# Mutating a nanobody against a GntR family regulator

The target is a GntR family transcriptional regulator from Aquidulcibacter sp. The site is mostly helical, with hydrophobic patches set among arginines and several acidic side chains.

Target sequence: MTQNQHESLLERAKQRNLPLDTLIAETLLVEILNRRYSPGEWIREQEVADRFGVSRSPVREALRQVGRFGFVVVRPWRGAQVIELSVAETHHIFDLLEVVYGVTARQGATYLTPEDCDTLEAILAPAFKVAQGGSREAAIDAAFNFGRFIARRGPSRAGYDSLVQIGRLALWQNKLLMAESIDYFEQSVGILRVLLVSLRAGDAHAAETLARASVAFIRKAILEKVSALSTASMLAALPSSRAD

Starting nanobody: EVQLVESGGGLVQAGDSLRLSCTASGRTYSIFDIAWFRQAPGKEREFVSVIEWKGTRTDYADSVRGRFSISADSAKNTVYLQMNSLKPEDTAVYYCAVEILSLFGDPRSAIAYSHWGQGTQVTVSS

Backbone model:
């Protein structure tokens, strides 16, 4: 890091009225979500300190903050390790998401106004465009913001926080869906479109069922990709049985 | 990436009106909330107003409520801050900011916003 970049980072923290450790935590979290750190990769305190031109103390605190979001496991004296992609962890995340999103949608059917539902349709609009050359990433982000918006209108802070917390972990895995077919995205969006119809109709049971179905559809595709990655990692770790 | 460009700042007299614009470009589909903050010399950056990017719900700091109005033009990816009955205390650099992930929760706090514009100066003379 040049001296000018170091001073610029400190100036940005001061300008935003943010503690330096919080700015570092925000930066690291964004980098993890954008896959600049791979699953299972170590984030070393000294390397981060060197990159930002700061001491290790704010970096250590930043890593602790990132750990509260569930994306790293903090190891004393080593830094932090980005969580692994595994079949077991995917099941756990999506089991919780299915329940929380289902409850969110069920409750949403009782409190969303017609104007809220118009907003939800606007939030989903990028997802409708994938077959016409629209961005797959935009569709994935739209699905996240769709659920988040329903929860924000709801009466429960705990419900909102739960959905957002588990939804961020799911969103991180959902980046694997970038390789899926146009047909996959059309089917996924189709479920959300019918969910929106149920929300407009105030049909709480249908809304819950469709929200859970939407998560289950995504989970199936994610598990296939995570299973493939786990198999490849396991094969790479095996000693060669050939005359390699 | 999301990029933000503010415009519309200037020098006005107390009692005048001014309209700020914030135009977003790039990956705007990820934006959830967009807000105005301001910072007077020697003071901390403070919340002014927020609007849902695709919705209609708004919020205002108490010091500007009833005088300022935030609105959006979805077709232009632009958010406006209409500032009426301006006071010398409103003198500041005004910043547009977007919230893409709910990192730290509170839409009234600068900590919630990940991308910021360069700011536009508003000066209100007595």
């Amino acid at each position: 890091m040049t001296q000018n970049q170091h001073e610029s980072l400190l100036e940005r923290a001061k300008q935003r009225n943010l503690p330096l450790d919080t700015l570092i935590a925000e930066t690291l979290l964004v980098e993890i979500l954008n896959r600049r750190y791979s699953p299972g990769e170590w984030i070393r305190e000294q390397e981060v300190a060197d990159r930002f031109g700061v001491s290790r103390s704010p970096v250590r605190e930043a890593l602790r903050q990132v750990g509260r979001f569930g994306f790293v496991v903090v190891r004393p004296w080593r830094g932090a390790q980005v969580i692994e992609l595994s079949v077991a962890e995917t099941h756990h995340i999506f089991d919780l998401l299915e329940v929380v999103y289902g409850v969110t949608a069920r409750q949403g059917a009782t409190y969303l106004t017609p104007e809220d539902c118009d907003t939800l349709e606007a939030i989903l609009a990028p997802a409708f465009k994938v077959a016409q050359g629209g961005s797959r990433e935009a569709a994935i982000d739209a699905a996240f913001n769709f659920g988040r918006f329903i929860a924000r209108r709801g009466p429960s802070r705990a419900g909102y926080d739960s959905l957002v917390q588990i939804g961020r972990l799911a969103l991180w895995q959902n980046k694997l869906l970038m390789a899926e077919s146009i047909d996959y995205f059309e089917q996924s969006v189709g479920i959300l479109r019918v969910l929106l119809v149920s929300l407009r109709a105030g049909d709480a049971h249908a809304a819950e069922t469709l929200a859970r179905a939407s998560v289950a559809f995504i989970r199936k595709a994610i598990l296939e990709k995570v299973s493939a990655l786990s198999t490849a990692s396991m094969l790479a770790a095996l000693p060669s049985s050939r005359a390699d | 990436e999301v990029q933000l460009v503010e415009s519309g700042g200037g020098l006005v007299q107390a009692g005048d009106s001014l309209r700020l614009s914030c135009t977003a470009s790039g990956r705007t589909y990820s934006i959830f909330d967009i807000a105005w903050f301001r910072q007077a010399p020697g003071k901390e950056r403070e919340f002014v107003s927020v609007i849902e990017w695709k919705g209609t719900r708004t919020d205002y700091a108490d010091s500007v409520r009833g005088r300022f109005s935030i609105s959006a033009d979805s077709a232009k990816n632009t958010v406006y801050l209409q500032m009426n009955s301006l006071k010398p205390e409103d003198t500041a650099v005004y910043y547009c900011a977007v919230e893409i992930l709910s990192l730290f929760g509170d839409p009234r706090s600068a900590i919630a916003y990940s991308h910021w514009g360069q700011g536009t100066q508003v000066t209100v003379s007595s």

All structures and binding outcomes here are computed predictions, and none comes from an assay. Numbering is sequential along each chain and follows no antibody scheme. Each mutant is made from, and compared with, the best design so far, called the reference.

## Mutant 1

Arg27 to Val, Ile100 to Leu and Ser102 to Thr are together predicted to diminish binding sharply. Valine cannot keep Arg27's salt bridge to target Glu137, and threonine adds a branch where the binder's backbone hydrogen-bonds to target Arg168. The mutant has no reliable pose, so its own contacts are unknown.

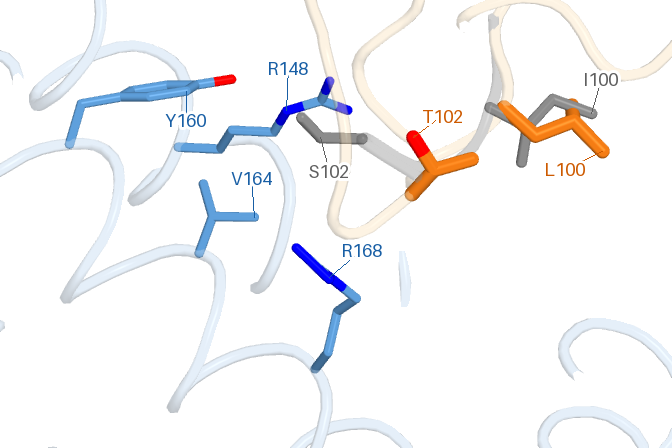
Ser102 to Thr and Ile100 to Leu on the reference pose, with old side chains gray, new ones orange, and target Arg148, Tyr160, Val164 and Arg168 blue. Here and below, any dashes link polar atoms that lie close in one sampled model; only those that persist from model to model count as bonds in the text.

## Mutant 2

Combining Tyr29 to Phe, Lys54 to Asn and Leu103 to Asn greatly diminishes predicted binding. The original residues lie against target Ala138, Ile123, and Glu26 and Leu29, respectively. No convincing complex forms, perhaps because the short, polar asparagines replace that packing poorly.

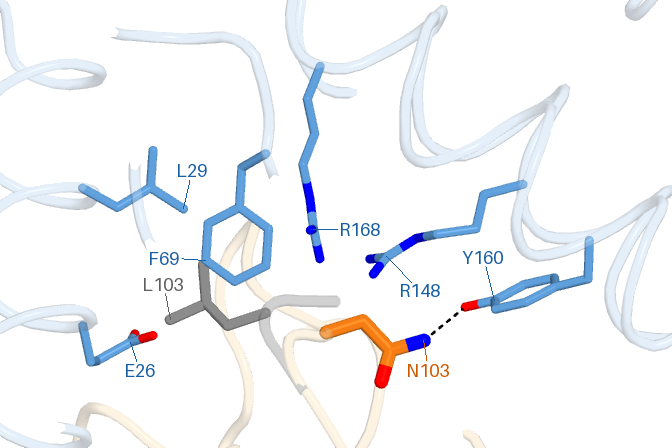
Leu103 to Asn, with target Glu26, Leu29 and Phe69.

## Mutant 3

Predicted binding falls steeply with Phe32 to Tyr, Asp33 to Glu and Ser114 to Leu. In the reference, Phe32 nestles among target Asn145, Arg148, Phe149 and Arg152, and Asp33 pairs with that last arginine. This part of CDR1 may lack room for extra atoms, though the mutant cannot be placed well enough to tell.

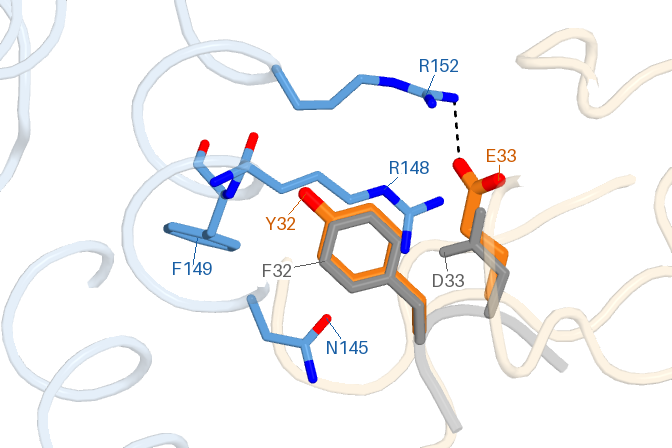
Phe32 to Tyr and Asp33 to Glu, with target Asn145, Arg148, Phe149 and Arg152.

## Mutant 4

Lys54 to Thr, Leu101 to Ile and Tyr113 to Phe leave predicted binding essentially unchanged. Thr54 keeps target Ile123 and adds Ala122, while Ile101 keeps target Leu33 and adds Arg168. Position 113 still bonds to target Arg16 through its backbone, which needs no hydroxyl. The mutations are not carried forward.

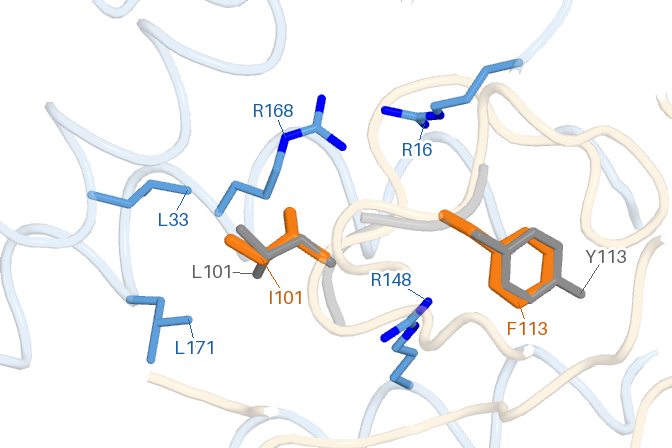
Leu101 to Ile and Tyr113 to Phe, with target Arg16, Leu33 and Arg168.

## Mutant 5

Arg57 to Asp with Ser102 to Glu is predicted to diminish binding severely. Arg57 sits by target Arg153, so reversing its charge looks attractive, but the two also pack together. Losing that packing, or crowding the backbone bond from position 102 to target Arg168, could explain why no clear pose emerges.

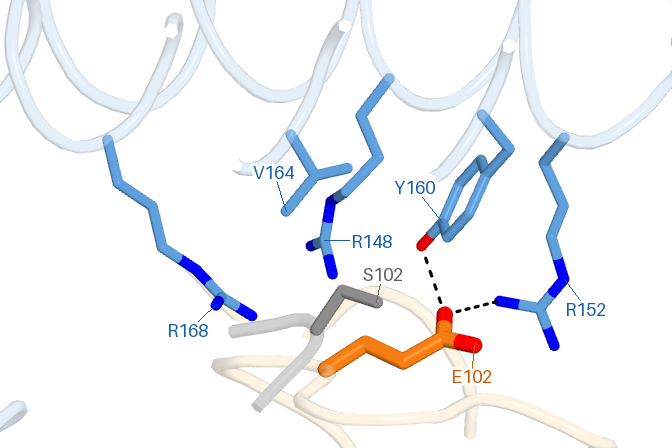
Ser102 to Glu, with target Arg148, Val164 and Arg168.

## Mutant 6

Phe32 to Leu, Leu101 to Met and Leu103 to Val bring a large predicted loss. The original side chains cover target Phe149, Leu33 and Leu29, respectively. All three replacements are hydrophobic, yet the docking becomes uncertain, suggesting that shape matters too.

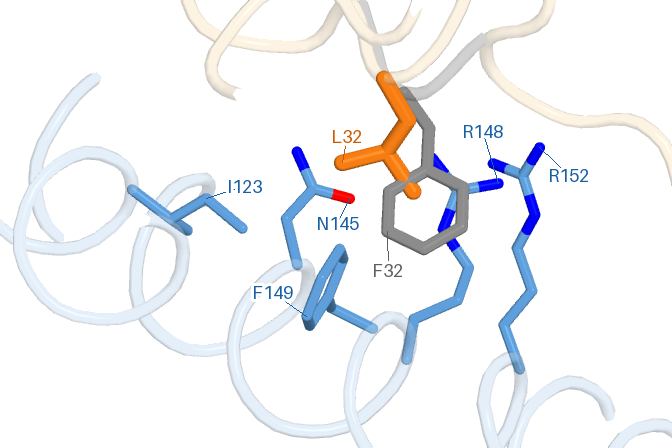
Phe32 to Leu, with target Asn145, Arg148, Phe149 and Arg152.

## Mutant 7

With Arg27 to Ile, Phe32 to Tyr and Asp33 to Lys, modelled binding is far weaker. The salt bridges to target Glu137 and Arg152 lose their binder partners, and lysine would bring a positive charge toward that arginine. Repulsion is plausible, but there is no dependable pose to show it.

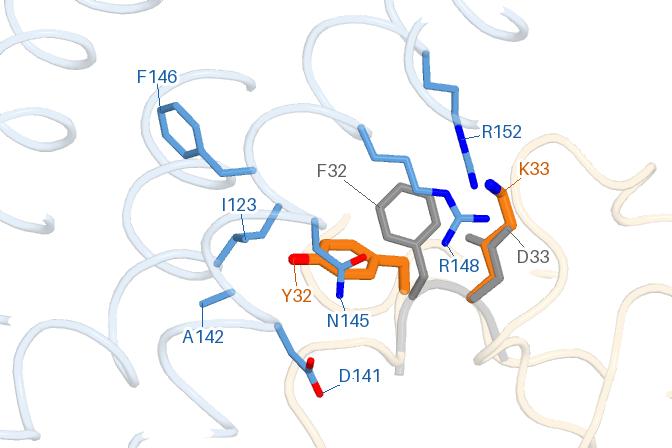
Phe32 to Tyr and Asp33 to Lys on the reference pose, with target Asn145, Arg148 and Arg152.

## Mutant 8

Lys54 to Asp, Glu99 to Asp and Ala110 to Leu are predicted to diminish binding greatly. In the reference, Lys54 rests on target Ile123, Glu99 pairs with target Arg148, and Ala110 grazes target Arg16. An acid may suit the Ile123 surface poorly, but the complex is unresolved and the three effects cannot be separated.

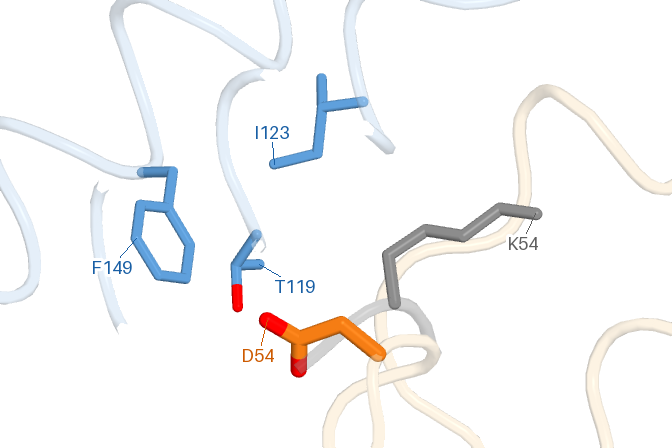
Lys54 to Asp on the reference pose, with target Thr119, Ile123 and Phe149.

## Mutant 9

Pairing Arg57 to Glu with Ile100 to Glu sharply diminishes predicted binding. Arg57 lies against target Arg153 and Ile100 only brushes target Arg148, so both acids might have found partners. Instead the nanobody has no settled position, which the old contacts do not readily explain.

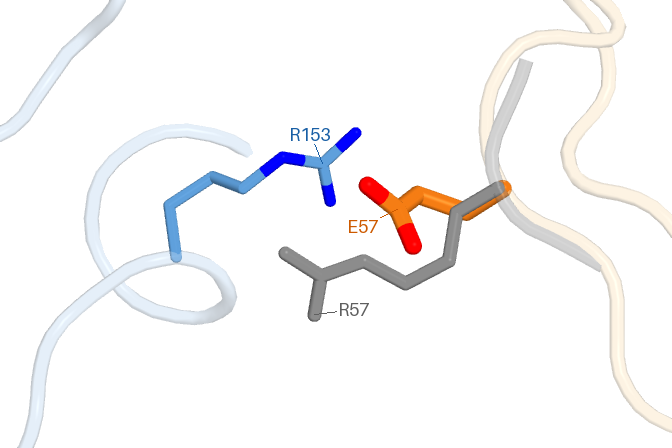
Arg57 to Glu on the reference pose, with target Arg153.

## Mutant 10

Phe32 to Leu returns alongside Leu101 to Asp, and computed binding drops heavily. Leucine lacks the flat ring that meets target Phe149 and its neighbours, while aspartate would put a charge against target Leu33. Either could account for the lack of a credible pose.

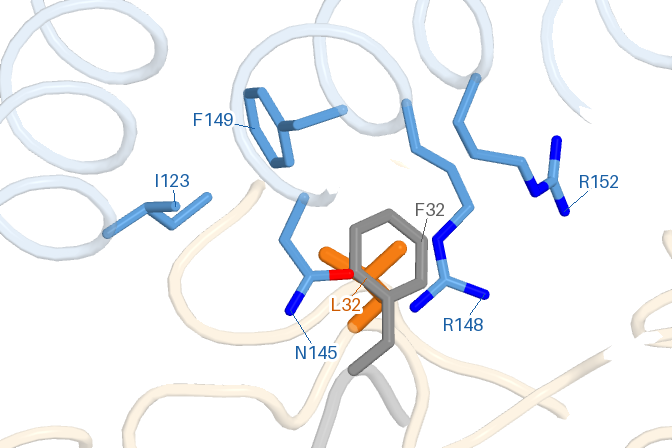
Phe32 to Leu, with target Ile123, Asn145, Phe149 and Arg152.

## Mutant 11

Glu52 to Asp and Ile100 to Trp are expected to diminish binding drastically. Glu52 bridges target Arg152 and Arg153, and a shorter acid may not reach both. Tryptophan could also crowd target Arg148, though the mutant's placement is too uncertain to say.

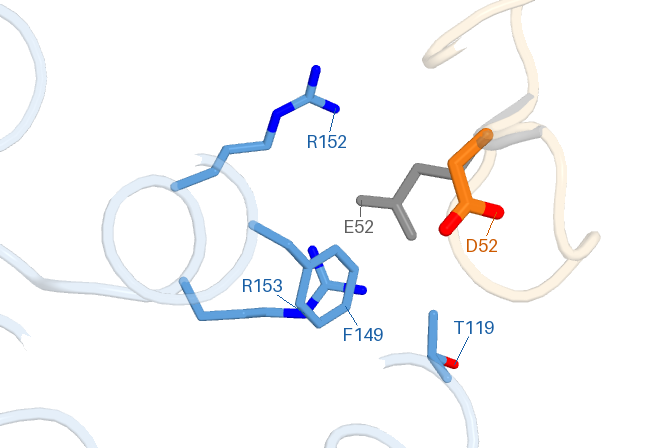
Glu52 to Asp on the reference pose, with target Arg152 and Arg153.

## Mutant 12

Tyr29 to Val with Phe104 to His gives much weaker predicted binding. The reference sets Tyr29 on target Ala138 and Phe104 on target Thr22 and Phe69. Valine may be too short to stand in for the tyrosine, but no trustworthy structure distinguishes the two changes.

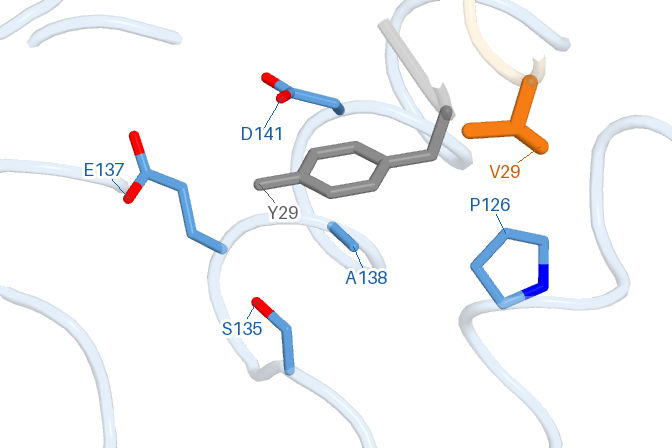
Tyr29 to Val, with target Ser135, Glu137, Ala138 and Asp141.

## Mutant 13

Arg27 to His and Arg57 to Asp are predicted to diminish binding steeply, so the starting design remains the reference. Mostly neutral histidine is a poor salt-bridge partner for target Glu137, and aspartate offers target Arg153 little packing surface. Both are possible causes, as the binding mode is undefined.

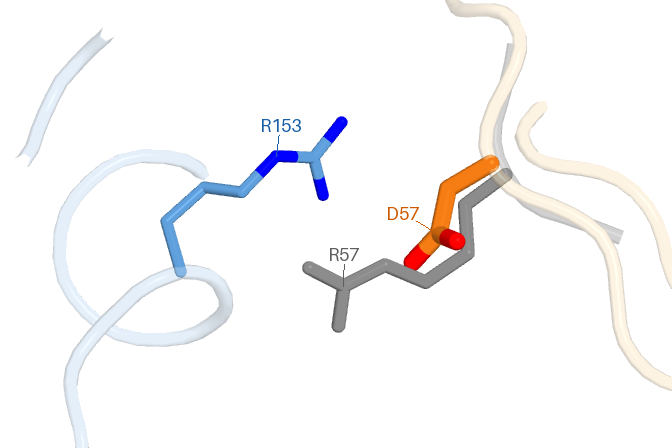
Arg57 to Asp, with target Arg153.

## Mutant 14

Gly105 to Thr and Ala110 to Arg are predicted to boost binding, and this mutant becomes the reference. Gly105 has no lasting contact, whereas threonine packs against target Tyr160 and hydrogen-bonds to Asp161, as suits a side chain with both a methyl and a hydroxyl. Where Ala110 only skims target Arg16, the long arginine hydrogen-bonds to the backbone of target Asn17.

Elsewhere, Leu101 gains target Phe144 and Leu171, and Leu103 loses target Glu26. The benefit probably comes from engaging underused CDR3 positions, though neither mutation is tested alone.

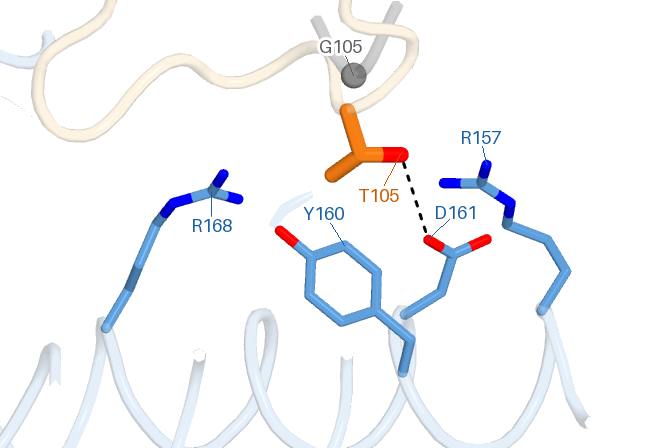
Gly105 to Thr, with target Tyr160 and Asp161.

## Mutant 15

Glu99 to Asp, Ser102 to Ala and Phe104 to Asp boost predicted binding further, and all three pass into the new reference. Asp99 retains the salt bridge to target Arg148. Ala102 keeps the backbone bond to target Arg168 and now also packs against target Arg148 and Val164, suggesting a niche for a small nonpolar group. Asp104 gives up the phenylalanine's contact with target Thr22 and finds no stable partner.

Leu101 exchanges target Phe144 and Leu171 for Val30, Thr56 loses packing on target Glu115, and binder Arg27 and Arg45 come near like charges. These mixed changes only partly explain the gain.

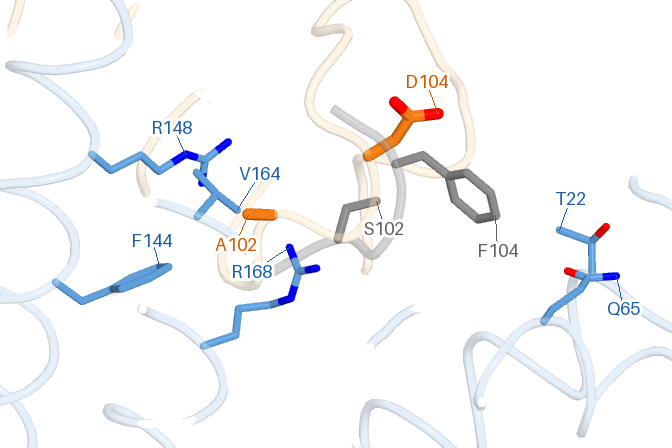
Ser102 to Ala and Phe104 to Asp, with target Thr22, Arg148, Val164 and Arg168.

## Mutant 16

Ser30 to Phe, Arg57 to Lys and Ala102 to Asn are predicted to diminish binding greatly, and the reference stands. Phenylalanine cannot reproduce Ser30's side-chain hydrogen bond to target Asp141, and asparagine may overfill the space by target Arg148 and Val164. Lysine keeps the charge beside target Arg153 but lacks arginine's flat end. No firm pose is available to test these ideas.

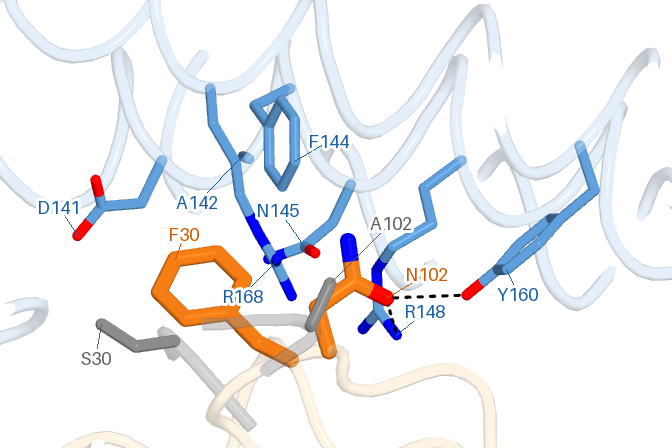
Ala102 to Asn and Ser30 to Phe, with target Asp141, Asn145, Arg148 and Arg168.

## The resulting design and what the target wants

Mutant 15 is the best design, with a confidently modelled interface and far better predicted binding than the start. It carries Glu99 to Asp, Ser102 to Ala, Phe104 to Asp, Gly105 to Thr and Ala110 to Arg, all in CDR3.

Final nanobody: EVQLVESGGGLVQAGDSLRLSCTASGRTYSIFDIAWFRQAPGKEREFVSVIEWKGTRTDYADSVRGRFSISADSAKNTVYLQMNSLKPEDTAVYYCAVDILALDTDPRSRIAYSHWGQGTQVTVSS

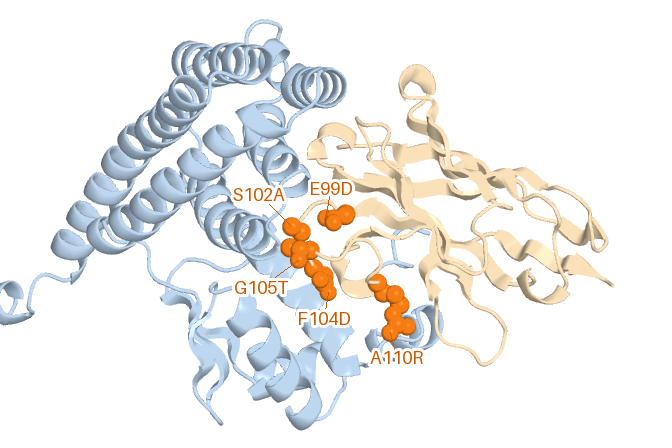
The final complex, with the target pale blue, the binder pale orange and side chains that differ from the start as orange spheres.

The predictions favor acids facing the target's central arginines: binder Asp33 with Arg152, Glu52 with Arg152 and Arg153, and Asp or Glu at 99 with Arg148. In CDR1 they favor keeping Arg27 for target Glu137, Ser30 for target Asp141, and the rings of Tyr29 and Phe32.

In CDR3 they favor aliphatic side chains at 101 and 103 against target Leu29, Val30 and Leu33, a small residue at 102, and hydrogen-bond donors at 105 and 110. Position 104 need not be aromatic, at least in the improved loop.

Because every mutant combines changes, the warnings are tentative. The predictions argue against replacing Phe32, enlarging position 102, removing salt bridges, or making position 57 acidic simply because a target arginine lies nearby.